User: What surface does this 69-residue minibinder cover on thiamine-phosphate synthase from Shouchella clausii?

Target: MKPFRLYAITGEEFHPGRDVVEVMEEAIQGGVDIIQLRDKTSSKKAVLEKARRLKKLAADYGIPFIVNDHIDVALAVDASGVHVGQDDLPLPEVRKLLGPDKIIGVSTHKLEEALEAEKNGADYIGVGPIFPTNSKADVVDPVTTAYIREVKEHVTIPFVAIGGIKRHNVREVIEAGAEAICVITEIVAARDVKAASQALLAAMEEASQ

Starting binder: GRKKTTAELVDELHREFVAFLEDFLNDEAETEEAKLDRETARRLLRKYHERYPDSPIVDALYRKVFFGQ

A model of the two together, with the target as the first chain:
Amino acid sequence: MKPFRLYAITGEEFHPGRDVVEVMEEAIQGGVDIIQLRDKTSSKKAVLEKARRLKKLAADYGIPFIVNDHIDVALAVDASGVHVGQDDLPLPEVRKLLGPDKIIGVSTHKLEEALEAEKNGADYIGVGPIFPTNSKADVVDPVTTAYIREVKEHVTIPFVAIGGIKRHNVREVIEAGAEAICVITEIVAARDVKAASQALLAAMEEASQ
Amino acid sequence: GRKKTTAELVDELHREFVAFLEDFLNDEAETEEAKLDRETARRLLRKYHERYPDSPIVDALYRKVFFGQ
Repeated sequence: MKPFRLYAITGEEFHPGRDVVEVMEEAIQGGVDIIQLRDKTSSKKAVLEKARRLKKLAADYGIPFIVNDHIDVALAVDASGVHVGQDDLPLPEVRKLLGPDKIIGVSTHKLEEALEAEKNGADYIGVGPIFPTNSKADVVDPVTTAYIREVKEHVTIPFVAIGGIKRHNVREVIEAGAEAICVITEIVAARDVKAASQALLAAMEEASQ
Repeated sequence: GRKKTTAELVDELHREFVAFLEDFLNDEAETEEAKLDRETARRLLRKYHERYPDSPIVDALYRKVFFGQ
């Protein structure tokens, strides 16, 4: 897959009354270069409709569109790939469904998981949660930037840092060795989504010097 | 809670897949959206049948949709 820097995930609960496709377009215009649909509450039909619209948006801008968990939806809209967690269908089974040419990303929380994902042919891994988040379903303590350093040392496939990353702490993430970050609220909850994306990308570039 | 096995996850996937496709295939509306959903369901069913040729529930739906059985 092509290198990416800024990975935005949908979170409609963080922009009530605003259309998810409009919000994600503003994010892309601000420098987001990969997007994910994450929807754990809507009906499958509603998820499919959003996925169709977001797939078209991503294609118009020439960036990857990833679907979280919903492998059936990803196949239905011909998404660029899927993202799965440690409690989801194992990567070999996901690859069997998607075939050799689709992107598969895997969430990881410790080096053993990262090495297993790499061994099984993940295209990228998520590395996190780096900082505390407001998710009550998250029972994993923050793994901190120490995990970023560990992954950088031992894993060769692309990785993206995720979990509680904000403009004020992103420098620390990049200094630990991350070249890509993934966010939800820092972008999609912003009053000016395009400007928030631009500011975050600028902070990443500054930290890379 | 107990962590699900790969076999349990695959079985759940196949059941959810069949339910997903049936919702679209049973929507007989003639709107452009409903027609697209039915076309999508048929295309996806062919892919799943190809990927899982030994799944009884996928095969049963495949035969019902394409052969009227």

Advisor: Two binder helices lie across a mostly helical patch and an adjoining loop. The target presents nonpolar side chains there, including Leu48, Leu75, Ala76, Leu89 and Leu97, among charged ones such as Lys45, Arg52, Asp72 and Glu93. All structures and binding outcomes here are computational estimates, not measurements. Each mutant is compared with the template, the best design so far, initially the starting binder.

User: What does changing binder lysine 3 to arginine do? It sits in a loop, grazing the target's Asp87.

Advisor: The edit is predicted to be neutral and is not kept. Arg3 forms a salt bridge with Asp87, but an ion pair on a loop may be too exposed to add much.

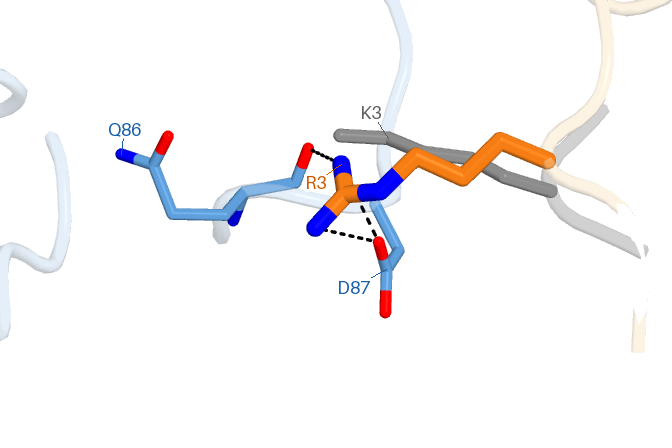
Lysine 3 to arginine near target Gln86 and Asp87, with the old side chain gray, the new one orange and target residues blue. Only one of the repeated predictions is pictured each time, with dashes for its possible hydrogen bonds; only those that persist from model to model count as bonds in the text.

User: In the binder's second helix, Arg43 hydrogen-bonds to the backbone of target Ala76. What about arginine 43 to valine?

Advisor: This mutant scores level with the template, which stays. Val43 has no lasting target contact, suggesting that the hydrogen bond is dispensable.

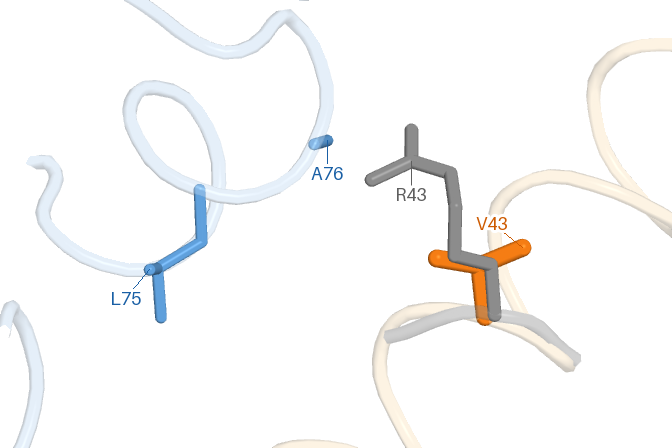
Arginine 43 to valine, beside target Leu75 and Ala76.

User: And phenylalanine 24 to leucine, in the first helix? The ring rests against target Lys45 and Leu48.

Advisor: That is predicted to strengthen binding greatly, and the mutant becomes the template. Leu24 keeps the contact with Leu48, which binder Phe20 now reaches too. The smaller, still nonpolar side chain probably lets the helix settle more snugly.

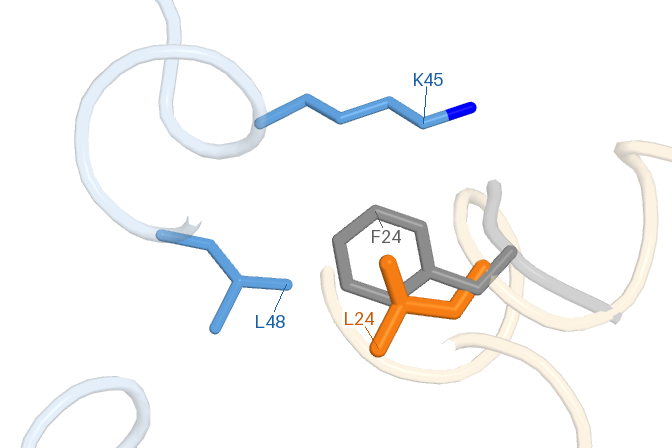
Phenylalanine 24 to leucine, with target Lys45 and Leu48.

User: Earlier in that helix, Val10 leans on target Glu93. How does valine 10 to glycine fare?

Advisor: It scores below the template and is dropped. Gly10 only brushes target Leu89. Removing the side chain likely costs packing, and glycine's flexibility may loosen the helix.

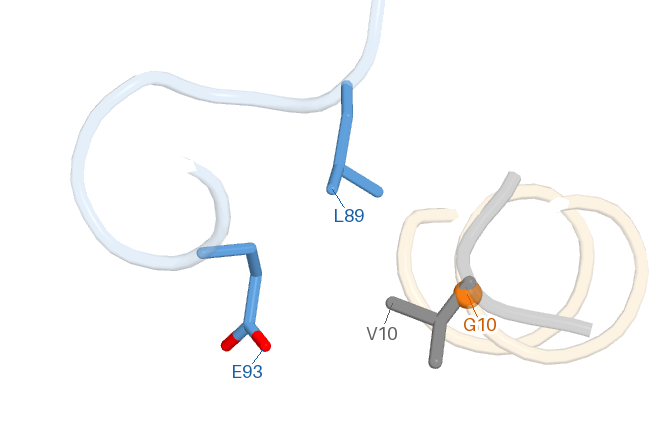
Valine 10 to glycine, near target Leu89 and Glu93.

User: What about leucine 44 to tryptophan, where the second helix meets target Leu75 and Ala76?

Advisor: Binding is predicted to weaken sharply, so leucine stays. Trp44 touches Leu75 and hydrogen-bonds to its backbone, but no longer packs against Ala76, and binder Arg43 loses its bond to that alanine. The bulky ring plausibly props the helix away from a close-fitting surface.

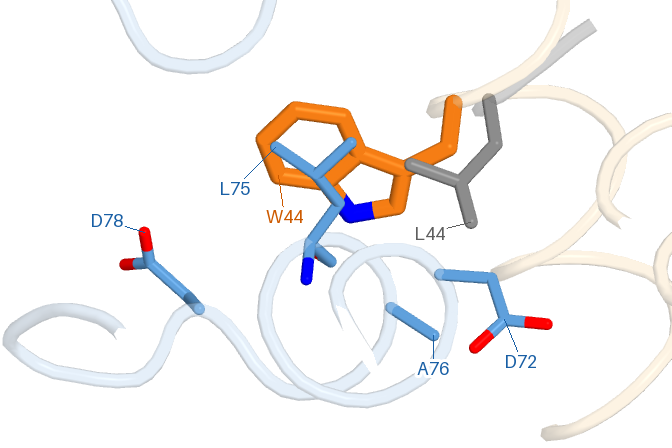
Leucine 44 to tryptophan, among target Asp72, Leu75, Ala76 and Asp78.

User: Near the end of that helix, Arg51 lies against target Leu97 and hydrogen-bonds to its backbone. What does arginine 51 to valine do?

Advisor: The edit is predicted to be beneficial and joins Leu24 in the template. Val51 gives up the hydrogen bond but packs against target Lys96 and Leu97. Binder Lys47 gains contact with target Leu75, while binder Leu13 loses Leu97. A compact side chain may fit this spot more easily than a long, flexible one.

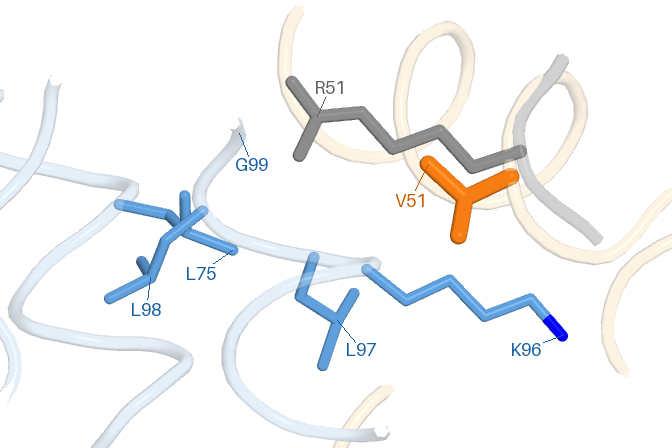
Arginine 51 to valine, with target residues including Leu75, Lys96 and Leu97.

User: How about aspartate 23 to tyrosine? This first-helix residue scarcely reaches target Lys45.

Advisor: Predicted binding is essentially unchanged, and the template stands. Tyr23 lies against Lys45, whose salt bridge switches from binder Asp27 to binder Glu33, and binder Phe20 loses target Asp72. The gains and losses may cancel.

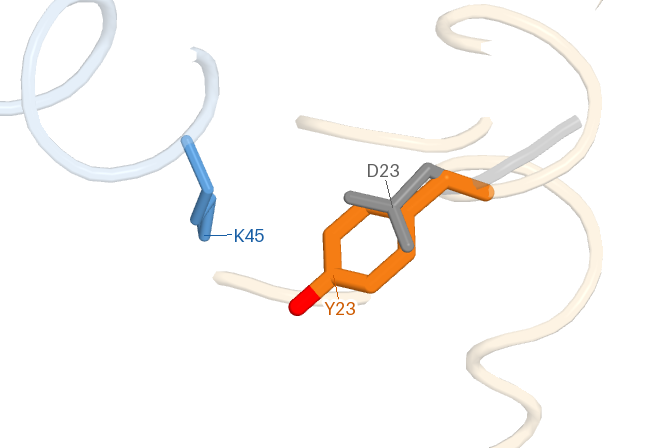
Aspartate 23 to tyrosine, beside target Lys45.

User: In the same helix, Glu16 makes glancing contact with target Asp72. What happens with glutamate 16 to leucine?

Advisor: The mutant scores about the same and is set aside. Leu16 also just skims Asp72, so the position seems too peripheral for its charge to matter.

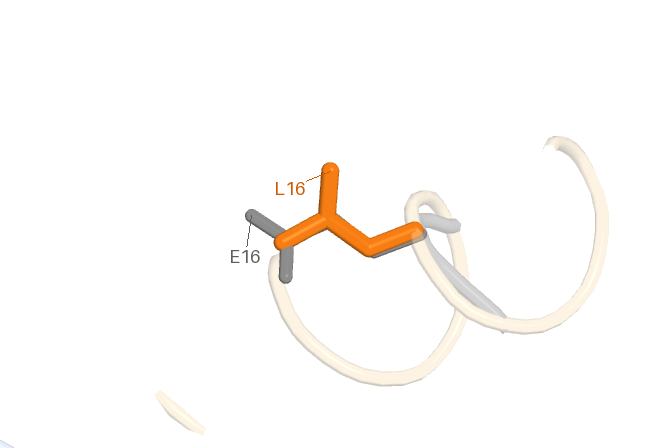
Glutamate 16 to leucine, with no target residue close enough to draw.

User: And leucine 21 to alanine, also in the first helix? The leucine has no persistent contact with the target.

Advisor: This scores above the template and is carried forward with Leu24 and Val51. Ala21 makes no steady contact either. Elsewhere, binder Leu13 gains target Leu89 and Leu97, binder Lys47 shifts from target Leu75 to Leu97, and binder Phe17 loses target Asp72. Direct contacts don't explain the result, though the binder's helices may sit together differently.

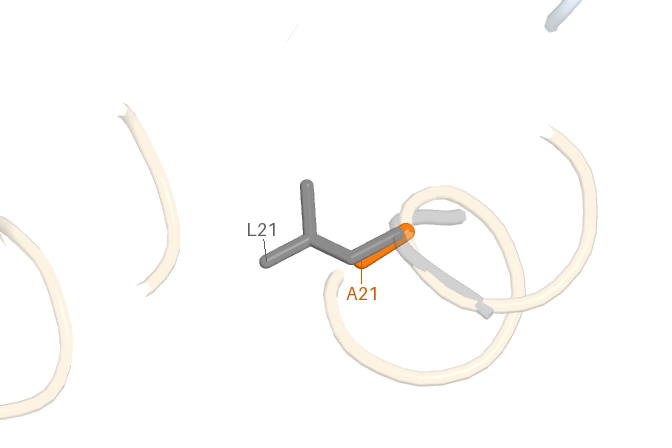
Leucine 21 to alanine, with no target residue within drawing range.

User: Binder Leu44 still rests on target Leu75 and Ala76. What about leucine 44 to isoleucine?

Advisor: The swap is predicted to be neutral, and leucine remains. Ile44 holds both contacts, although binder Leu13 loses target Leu89. Alongside the tryptophan result, this suggests that size matters more here than branching.

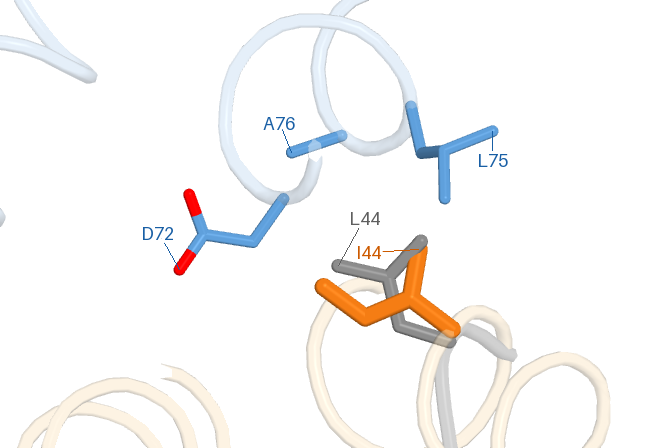
Leucine 44 to isoleucine, near target Asp72, Leu75 and Ala76.

User: What does valine 51 to threonine do, where the binder meets target Lys96 and Leu97?

Advisor: It scores on a par with the template, so valine stays. Thr51 keeps both contacts, and binder Lys47 gains a hydrogen bond to the Leu97 backbone. Binder Tyr52 loses its bond to target Glu93, and binder Leu13 loses target Leu89 and Leu97. Threonine is polar but shaped like valine, so compact shape is probably what this position rewards.

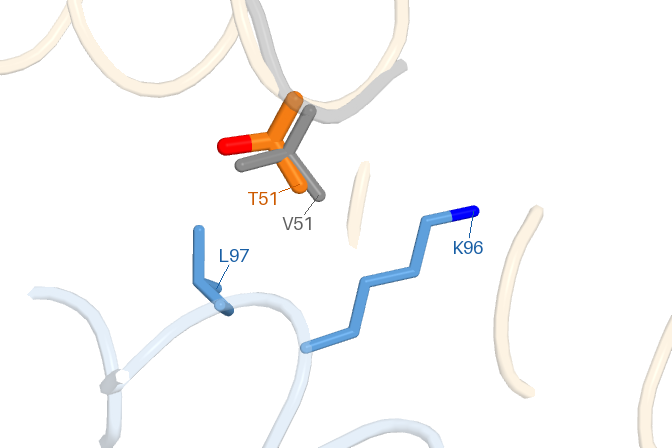
Valine 51 to threonine, against target Lys96 and Leu97.

User: In the template's first helix, Leu13 spans target Leu89 and Leu97. How does leucine 13 to valine compare?

Advisor: No clear change in binding is predicted, and the edit is left out. The shorter Val13 reaches only Leu89, but binder Val10 now touches that residue too, perhaps compensating.

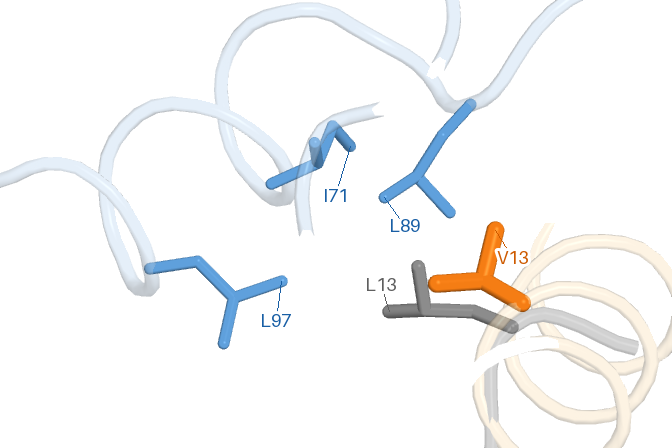
Leucine 13 to valine, with target Ile71, Leu89 and Leu97.

User: And tyrosine 48 to leucine? That second-helix ring sits against target Leu97.

Advisor: The edit is predicted to be deleterious, so tyrosine stays. Leu48 hardly reaches Leu97. Binder Phe17 gains target Asp72 and Leu75, and binder Phe20 gains target Val73, while binder Leu13 and Leu24 lose target Leu89 and Lys45, respectively. The ring's reach may help seat both helices.

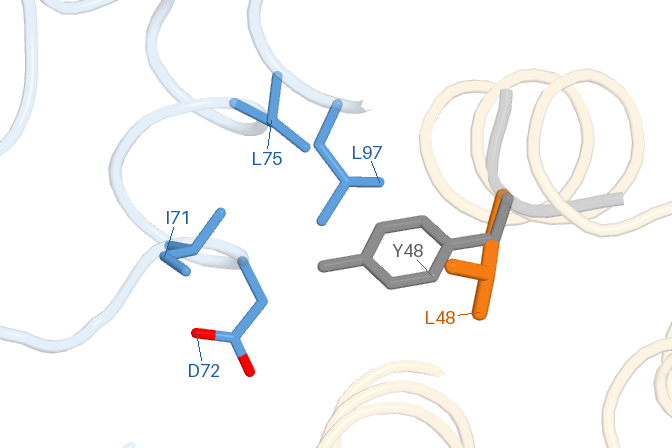
Tyrosine 48 to leucine, among target Ile71, Asp72, Leu75 and Leu97.

User: At the start of the first helix, Thr6 contacts target Pro90 and Glu93. What about threonine 6 to glycine?

Advisor: The mutant scores much like the template, which is retained. Gly6 keeps only a faint contact with Pro90. Packing at the helix tip apparently matters less than at binder position 10, a turn further in.

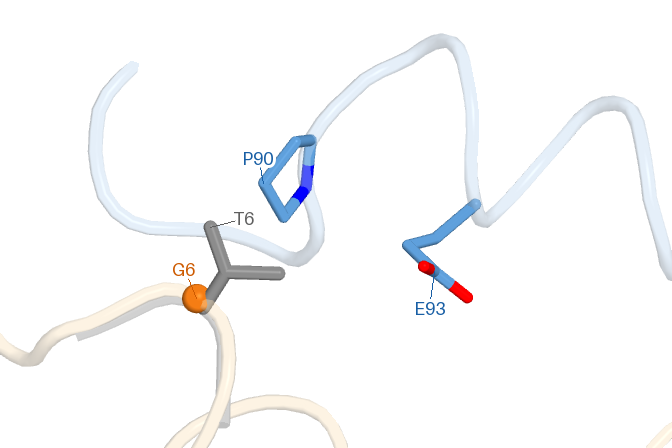
Threonine 6 to glycine, near target Pro90 and Glu93.

User: In the current template, Leu24 touches both target Lys45 and Leu48. What does leucine 24 to lysine do?

Advisor: It is predicted to weaken binding and is not adopted. Lys24 only grazes those two residues, and binder Asp27 loses its salt bridge to Lys45. Binder Phe20 also loses target Asp72, while binder Leu13 trades target Leu89 for Ile71. The positive charge likely repels Lys45 and makes a poor partner for Leu48.

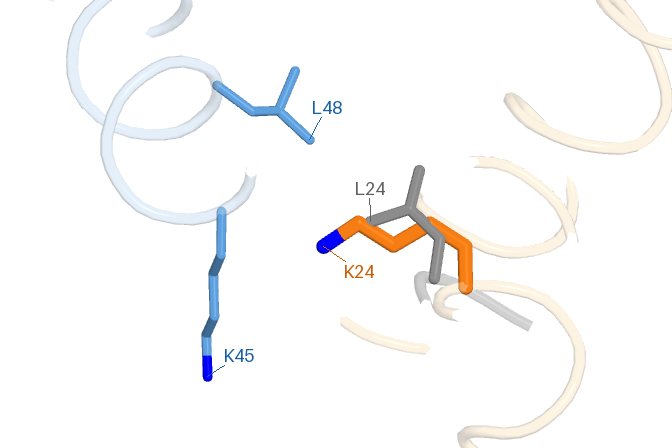
Leucine 24 to lysine, beside target Lys45 and Leu48.

User: Which design ranks highest overall?

Advisor: The one combining phenylalanine 24 to leucine, arginine 51 to valine and leucine 21 to alanine. It scores far above the starting binder, and its interface is predicted with confidence.

Final binder: GRKKTTAELVDELHREFVAFAEDLLNDEAETEEAKLDRETARRLLRKYHEVYPDSPIVDALYRKVFFGQ

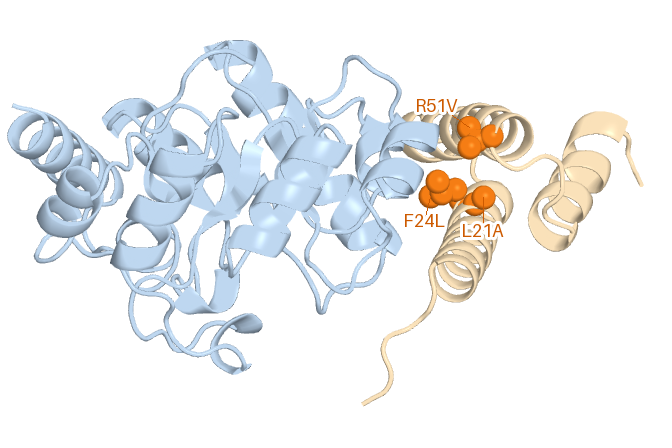
The whole final complex, with the target pale blue, the binder pale orange and side chains that differ from the start as orange spheres.

User: What does this target want from a binder?

Advisor: The predictions favor well-sized side chains over the target's leucines. On the binder's first helix, that means a medium, nonpolar residue at 24, sharing target Leu48 with binder Phe20. Valine is preferred to glycine at 10, and alanine to leucine at 21, away from the interface. On the second helix, they favor leucine or isoleucine at 44 against target Leu75 and Ala76, tyrosine at 48 against target Leu97, and compact valine or threonine at 51 against target Lys96 and Leu97.

Polar contacts flank this packing in the model: binder Asp27 pairs with target Lys45, and binder Asp37 and Thr40 engage target Arg52, though no mutant isolates their contributions. Binder positions 3, 6, 13, 16, 23 and 43 tolerate the edits tried, and an extra salt bridge or hydrogen bond does not by itself improve predicted binding. The predictions disfavor a bulky ring at 24 or 44, a positive charge at 24, a long arginine at 51, and trimming the side chains at 10 or 48.